# Shaping a nanobody against a DUF603 domain-containing protein

A phenylalanine at the end of a helix, flanked by leucine and histidine, marks the site on this target, a DUF603 domain-containing protein from Oscillospiraceae. Every structure and binding verdict here comes from computation rather than experiment.

Target: MKKHAELTASQIRYLIAIKRLYERQGSVRGADIARELKVSKASVHRMMDFFEQVQYVKRDCGKHIVLTDDGMGKALEYEKYSMELNKRLFHSELCDNIEETAICYFLANLSEEKLACLFPKEAGI

Starting nanobody: EVQLVESGGGLVQAGESLRLSCAASGSLADADAVGWYRQPPGKQREGVAAIVLVGLIVYAESVKGRFAISKANAKNTVYLQMNSLRPEDTAVYYCKVGRRAGPYWGQGTQVTVSS

The predicted pose of the binder on its target:
């Protein structure tokens, strides 16, 4: 399985939302995602099919959506970069709806190498 | 320190247009982001539109197709053209400029849309 599949801005937004919903309420259904992102149930269904195909999510017997280890890893990685981009672009601690949209566009269009360059591990003093 | 002054607000009828201006006391050319935010009565402030870096423009879903953000670097001014206004667009509108020294906010301009 390839770890380097590039996600679209929409796919990144969904992945982070699933992770946040899970942390907030312990279980995730498609209706929760539709409500959180203000998208149709049909759109959520198509996105979950995609995430299942790339093995980022699984559905259990109760039709709960569960992030796989790979899906959780990607969600954590994107969330980390999302927080750093928010600081760099909007200079705020809170992520607003339009700020999140802009950040997801950046995340979808930056390679892992370019992201690492934007956020070096050490600052010289 | 950058001072931001909003203007162009007022009372209008539903379906009319307004153009907001935000004049900055310093250059906007090197800002990381400039944008418009609004606070409806009794609600939290929400983002309306932003220009990020050299030209990524984003809008809140509720204003897409009706509002247009633009920036004139030569005038150190950011604009919000608001068309087809609705009563739910009633809010205090704030300009925000993002820079490394921190975000800068204007004091706001009231927009009231009556039916």

Numbering is sequential along each chain, not by antibody convention. That phenylalanine is the target's Phe90. The nanobody meets the site with its three binding loops, CDR1 to CDR3, and part of its framework. Replaced residues always belong to the binder, and each variant is built on and compared with the best design so far.

## Phenylalanine in place of Lys96, histidine in place of Gly98

In CDR3, Lys96 forms a salt bridge with the target's Glu99 and hydrogen-bonds to its Phe90 backbone. Gly98 grazes the target's His91. Is there any binding benefit from this pair?

Prediction: None; it is a severe liability. No reliable bound arrangement emerges. Phenylalanine cannot make lysine's polar bonds, though either replacement could be responsible.

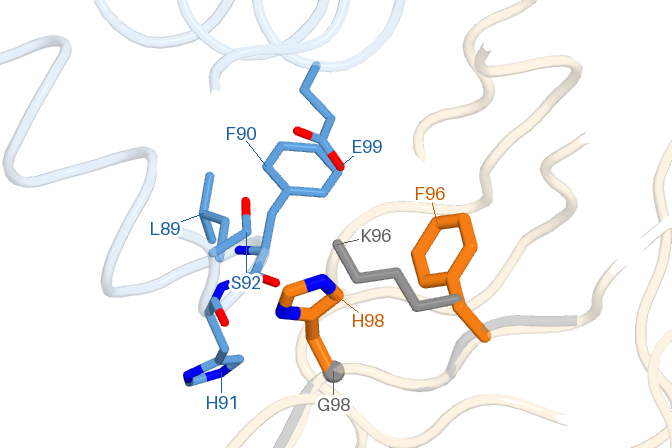
Phenylalanine in place of Lys96 and histidine in place of Gly98, overlaid on the earlier pose near target Phe90, His91 and Glu99, with old side chains gray, new ones orange and target residues blue. Dashes in these pictures mark polar contacts in a single prediction; some don't hold up in repeat predictions, and the text doesn't count them.

## Valine in place of Ala50, isoleucine in place of Leu56

In CDR2, Ala50 only brushes the target's Ile98, while Leu56 rests on its Ala102 and Phe106. Do these replacements improve binding?

Prediction: Yes, and both carry forward. Val50 packs against the target's Phe90 and Ile98, and Ile56 against its Tyr105 and Phe106, although binder Val52 loses Phe106. The branched side chains probably fit this hydrophobic surface more snugly.

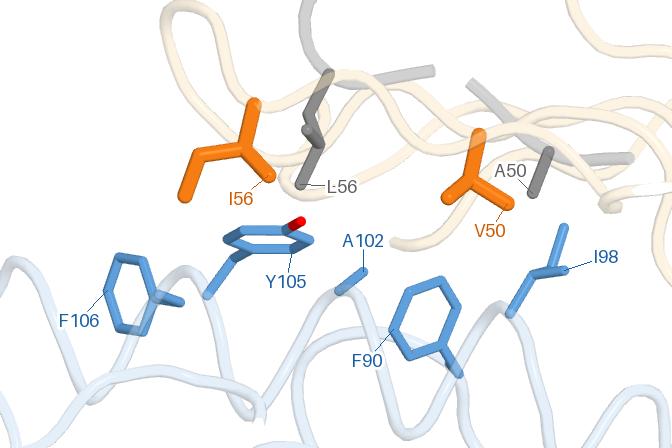
Valine in place of Ala50 and isoleucine in place of Leu56, with target Phe90, Ile98, Tyr105 and Phe106.

## Glutamate in place of Asp32, tyrosine in place of Val52

Asp32 in CDR1 touches the target's Leu89, and Val52 sits against both Leu89 and Phe90. Does this pair bring about stronger binding?

Prediction: No, binding weakens sharply. The complex cannot be placed with confidence. Tyrosine may be too bulky for valine's space, but glutamate's part is unknown.

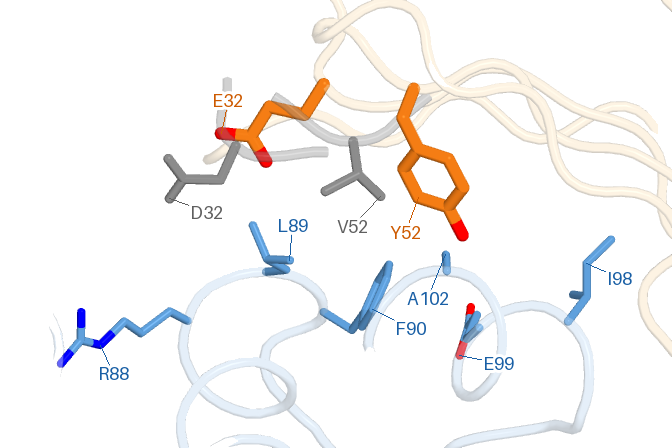
Glutamate in place of Asp32 and tyrosine in place of Val52, near target Arg88, Leu89 and Phe90.

## Methionine in place of Ala33, arginine in place of Val50

Ala33 in CDR1 lies against the target's Leu89 and Phe90, and Val50 against its Phe90 and Ile98. Do these replacements do anything to binding?

Prediction: Yes, they weaken it greatly. No dependable binding mode appears. Both longer side chains may crowd Phe90, and arginine brings charge into a hydrophobic patch.

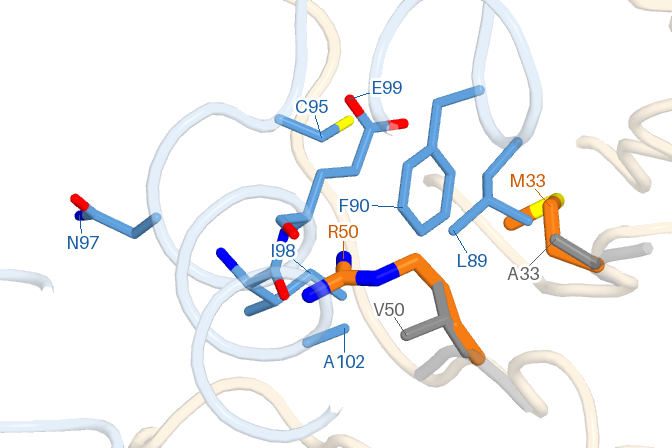
Methionine in place of Ala33 and arginine in place of Val50, overlaid on the earlier pose near target Leu89, Phe90 and Ile98.

## Isoleucine in place of Val50, tryptophan in place of Leu53

Val50 contacts the target's Phe90 and Ile98; Leu53 in CDR2 contacts its Leu89 and Phe106. What does this pair do to affinity?

Prediction: It lowers it. Both positions keep their partners, and Ile50 also reaches the target's Glu99. The contacts do not explain the decline or single out either replacement.

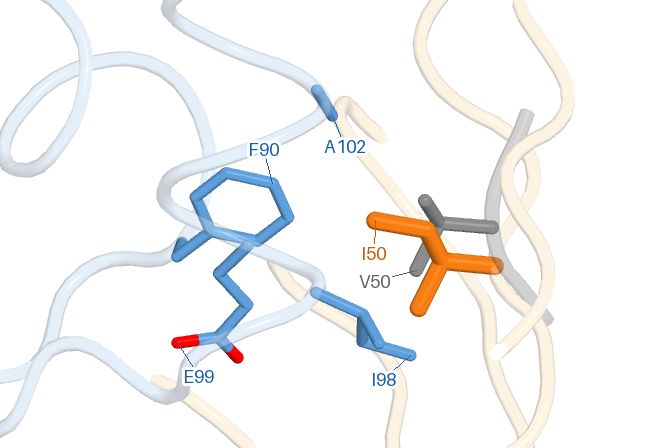
Isoleucine in place of Val50, with target Phe90, Ile98 and Glu99.

## Alanine in place of Val50

This variant undoes one earlier replacement, shortening the side chain that meets the target's Phe90 and Ile98. Does it strengthen the binder's hold?

Prediction: No, binding gets weaker. Ala50 loses Phe90 and scarcely reaches Ile98. Valine thus contributes in its own right, probably by filling the gap beside them.

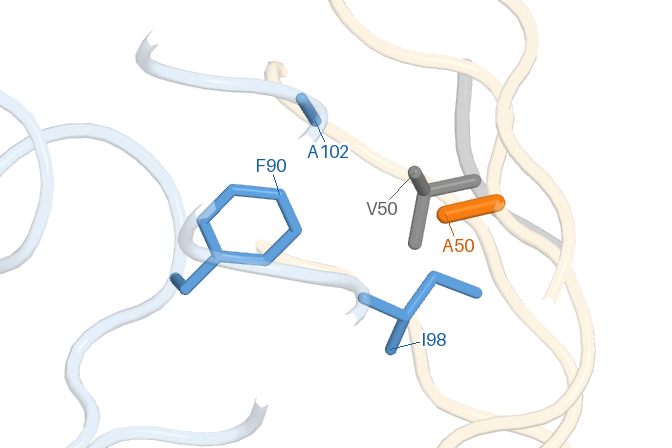
Alanine in place of Val50, with target Phe90, Ile98 and Ala102.

## Arginine in place of Tyr59, glutamine in place of Gly102

Tyr59 in CDR2 skims the target's Ile98, and Gly102 in CDR3 skims its His91. Is there any binding benefit here?

Prediction: No clear benefit or harm, and neither is kept. Arg59 remains marginal and Gln102 finds no lasting partner. Both positions seem too peripheral to matter much.

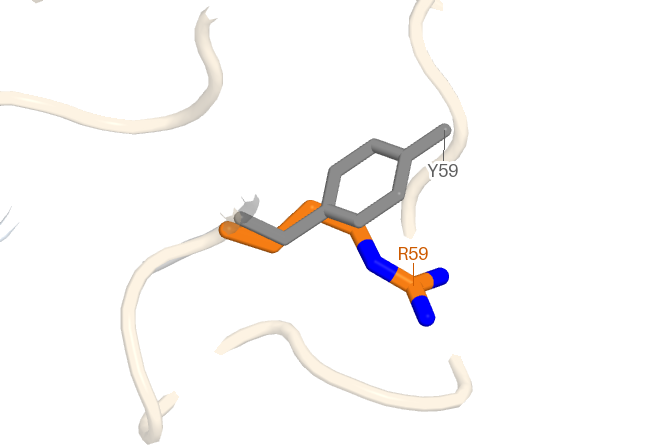
Arginine in place of Tyr59, with no target residue close enough to draw.

## Lysine in place of Val52

Val52 nestles against the target's Leu89 and Phe90. Does lysine improve binding?

Prediction: No, it makes binding far worse. The binder has no convincing placement. A long, charged side chain probably cannot settle into this tight hydrophobic space.

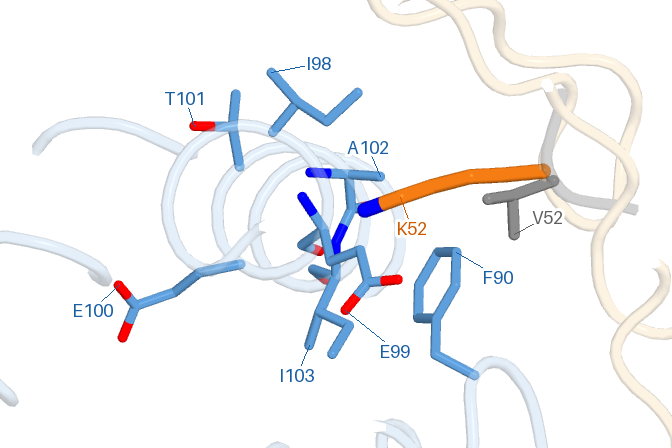
Lysine in place of Val52, overlaid on the earlier pose near target Phe90, Glu99 and Ala102.

## Asparagine in place of Asp32

Asp32 leans on the target's Leu89. Does its neutral counterpart bring about stronger binding?

Prediction: Yes, stronger binding results, and Asn32 is kept. It retains Leu89 and adds a hydrogen bond to the target's Arg88 backbone. The likely reason is that an amide can donate a hydrogen to a backbone carbonyl, which charged aspartate cannot.

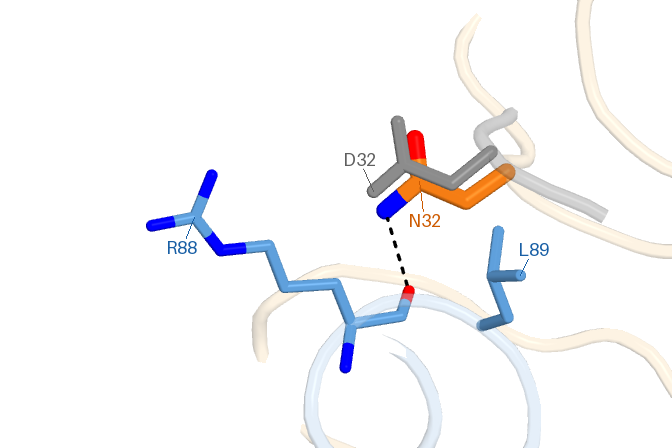
Asparagine in place of Asp32, with target Arg88 and Leu89.

## Histidine in place of Pro103

Pro103 in CDR3 rests on the target's His91. Does histidine do anything to binding?

Prediction: Not really, so proline stays. His103 keeps that contact and hydrogen-bonds to the His91 backbone, but binder Lys96 stops packing against the target's Phe90. Gain and loss may cancel.

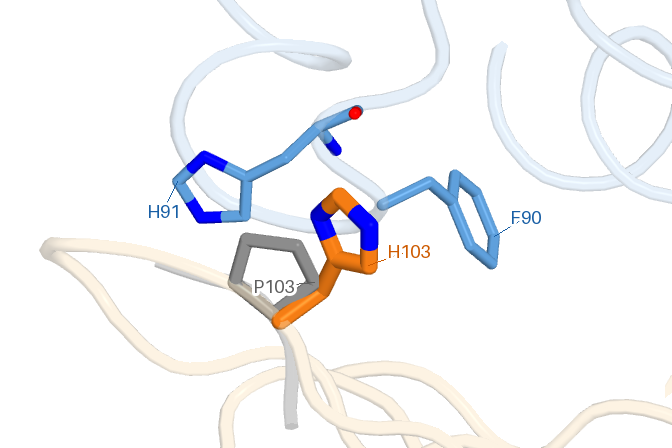
Histidine in place of Pro103, with target Phe90 and His91.

## Tyrosine in place of Val58

Val58 in CDR2 lies along a target helix, touching Ile98, Thr101, Ala102 and Tyr105. What does tyrosine do to affinity?

Prediction: It lowers it steeply. Tyr58 keeps only Ala102 and Tyr105. Binder Tyr37 gains the target's Asp96, but Ile56 loses the target's Tyr105 and Phe106, and Lys96 its packing on Phe90. The ring probably props the binder away from the helix.

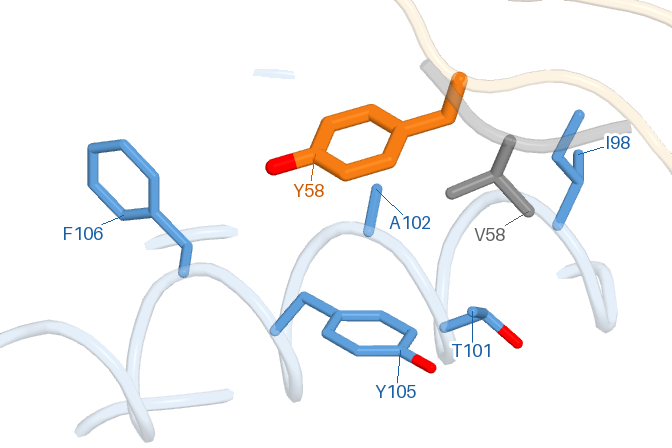
Tyrosine in place of Val58, with target Ile98, Thr101, Ala102 and Tyr105.

## Leucine in place of Gly98

Gly98 now makes only glancing contact with the target's Leu89. Does leucine strengthen the binder's hold?

Prediction: No, binding gets much weaker. Leu98 reaches the target's Phe90, but the binder loses three interactions: Val50 with Phe90, Ala33 with Leu89, and Asn32's bond to Arg88. The new side chain appears to displace its neighbors.

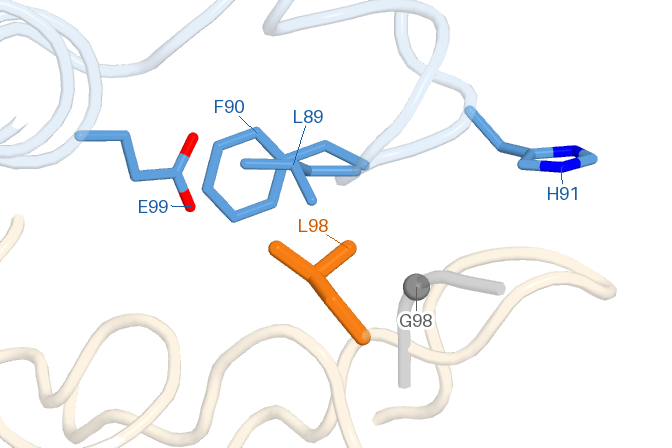
Leucine in place of Gly98, with target Leu89, Phe90 and His91.

## Arginine in place of Gly98

The same glycine, just within reach of the target's Leu89, now becomes long and charged. Is there any binding benefit?

Prediction: None; it is a liability. Arg98 hydrogen-bonds to the target's Lys87 backbone and touches its Leu89, Phe90 and His91. However, binder Arg99 loses its backbone bond to His91, and Lys96 its packing on Phe90. There seems to be little room here for a side chain.

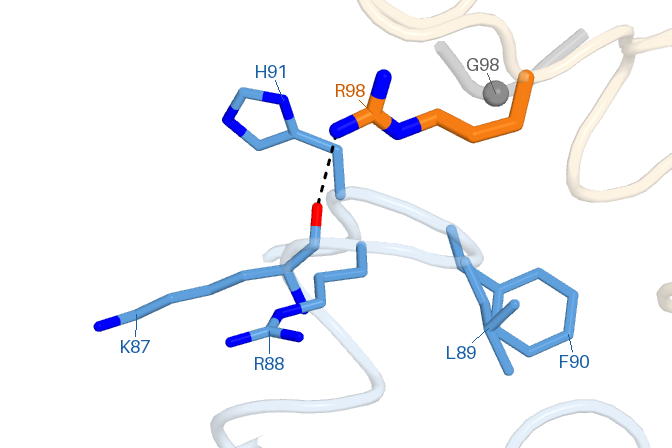
Arginine in place of Gly98, with target Lys87, Leu89, Phe90 and His91.

## Alanine in place of Val50, aspartate in place of Arg99

Val50 packs against the target's Phe90 and Ile98, while Arg99 in CDR3 makes a backbone hydrogen bond to its His91. Does this pair improve binding?

Prediction: No, it makes binding worse. Asp99 preserves the bond, but Ala50 hardly reaches either partner. Alanine was unfavorable alone, so it could account for the decline.

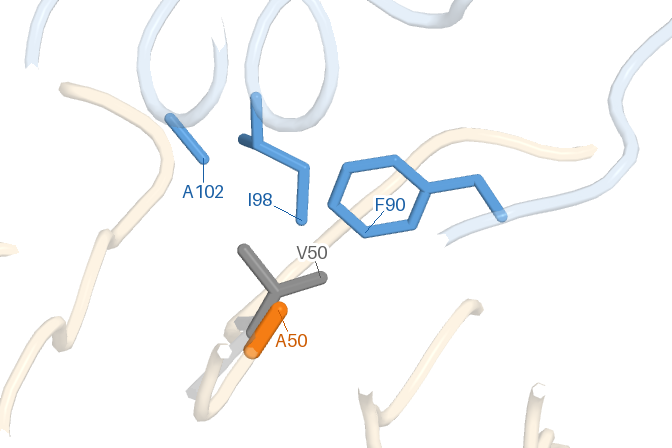
Alanine in place of Val50, with target Phe90 and Ile98.

## Phenylalanine in place of Asn32, lysine in place of Arg99

Asn32 bonds to the target's Arg88 backbone and touches its Leu89; Arg99's backbone bonds to its His91. Does this pair bring about stronger binding?

Prediction: No, binding weakens. Lys99 keeps its bond, whereas Phe32 retains only Leu89. Binder Val52 also loses Leu89, and Lys96 its bond to the target's Ser92. Losing asparagine's hydrogen bond is a plausible cause, though neither replacement is tried alone.

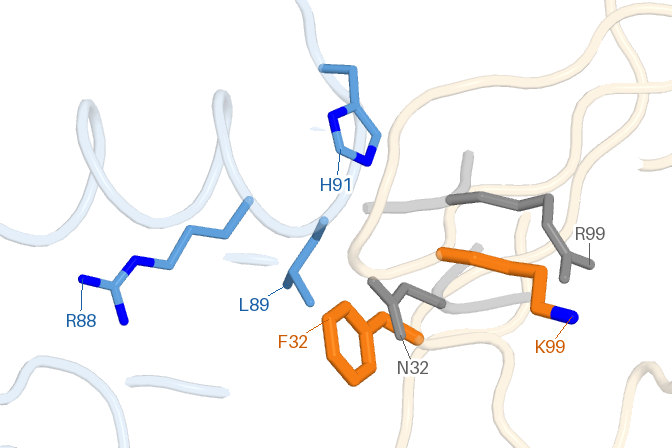
Phenylalanine in place of Asn32 and lysine in place of Arg99, with target Arg88, Leu89 and His91.

## Phenylalanine in place of Val54

Val54 in CDR2 has no persistent contact with the target. Does phenylalanine do anything to binding?

Prediction: Yes, it strengthens it, and Phe54 carries forward. The ring packs against the target's Phe106, Glu113, Lys114 and Cys117, while binder Leu53 gives up Phe106. It probably covers helical surface that valine is too short to reach.

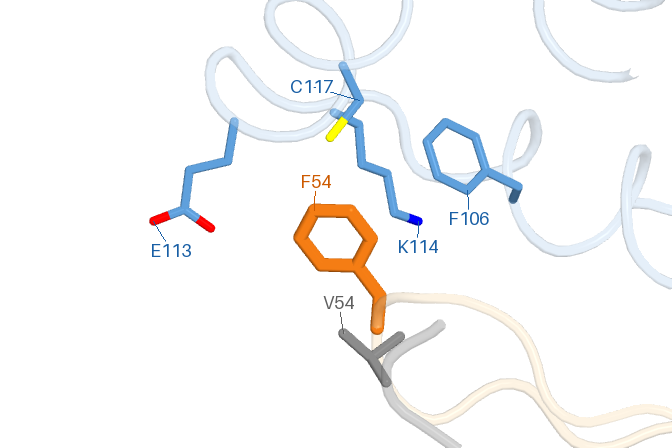
Phenylalanine in place of Val54, with target Phe106, Glu113, Lys114 and Cys117.

## Leucine in place of Val58

Val58 touches the target's Ile98, Thr101, Ala102 and Tyr105. What does leucine do to affinity?

Prediction: It lowers it. Leu58 keeps only Thr101 and Ala102. Binder Val52 trades the target's Leu89 and Ala102 for Phe106, and Phe54 loses Glu113. As with tyrosine, extra length seems to shift CDR2.

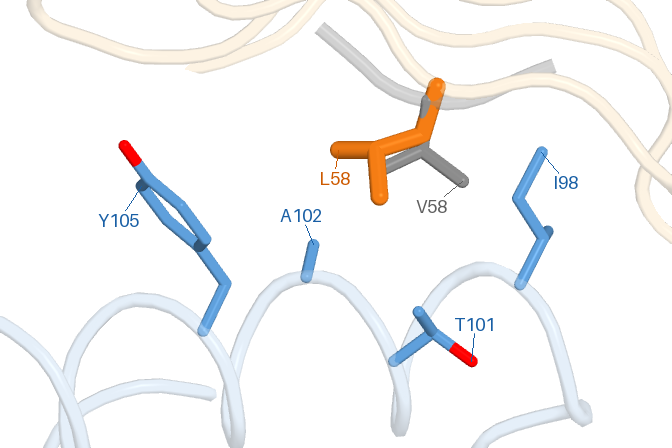
Leucine in place of Val58, with target Ile98, Thr101, Ala102 and Tyr105.

## The resulting design

The best design overall carries Asn32, Val50, Phe54 and Ile56. It is predicted to bind far better than the starting nanobody, with moderate confidence in the modelled interface.

Final nanobody: EVQLVESGGGLVQAGESLRLSCAASGSLADANAVGWYRQPPGKQREGVAVIVLFGIIVYAESVKGRFAISKANAKNTVYLQMNSLRPEDTAVYYCKVGRRAGPYWGQGTQVTVSS

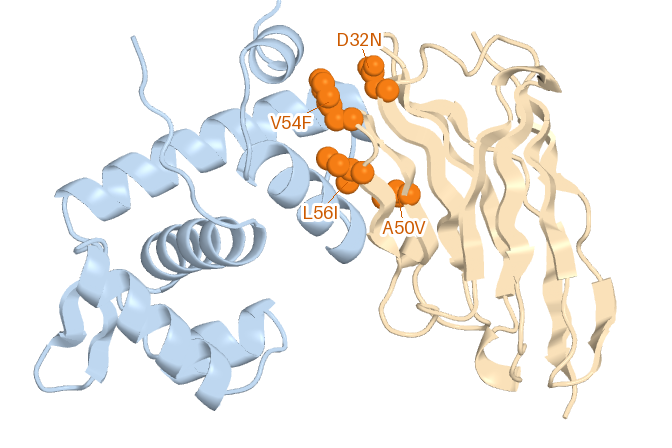
The final complex, with the target pale blue, the binder pale orange and the replaced side chains as orange spheres.

## What this target wants from a binder

The predictions favor compact hydrophobic side chains at the center: binder Ala33, Val50 and Val52 around the target's Phe90, with Ile56 and Val58 along the helix from its Ile98 to Phe106. Size matters both ways, since alanine appears too small at position 50 and leucine too long at 58. Aromatic bulk is favored at binder position 54, where it reaches additional surface.

The favored designs also keep polar anchors: binder Asn32 to the target's Arg88 backbone, Lys96 and framework Tyr37 to its Glu99, and the backbones of Gly47 and Arg99 to its Asp96 and His91, respectively. Of these, only position 32 is varied alone.

The predictions argue against lysine at binder position 52, larger side chains at 58, and leucine or arginine in place of Gly98. Added contacts seem to help only when the surrounding interface stays largely intact.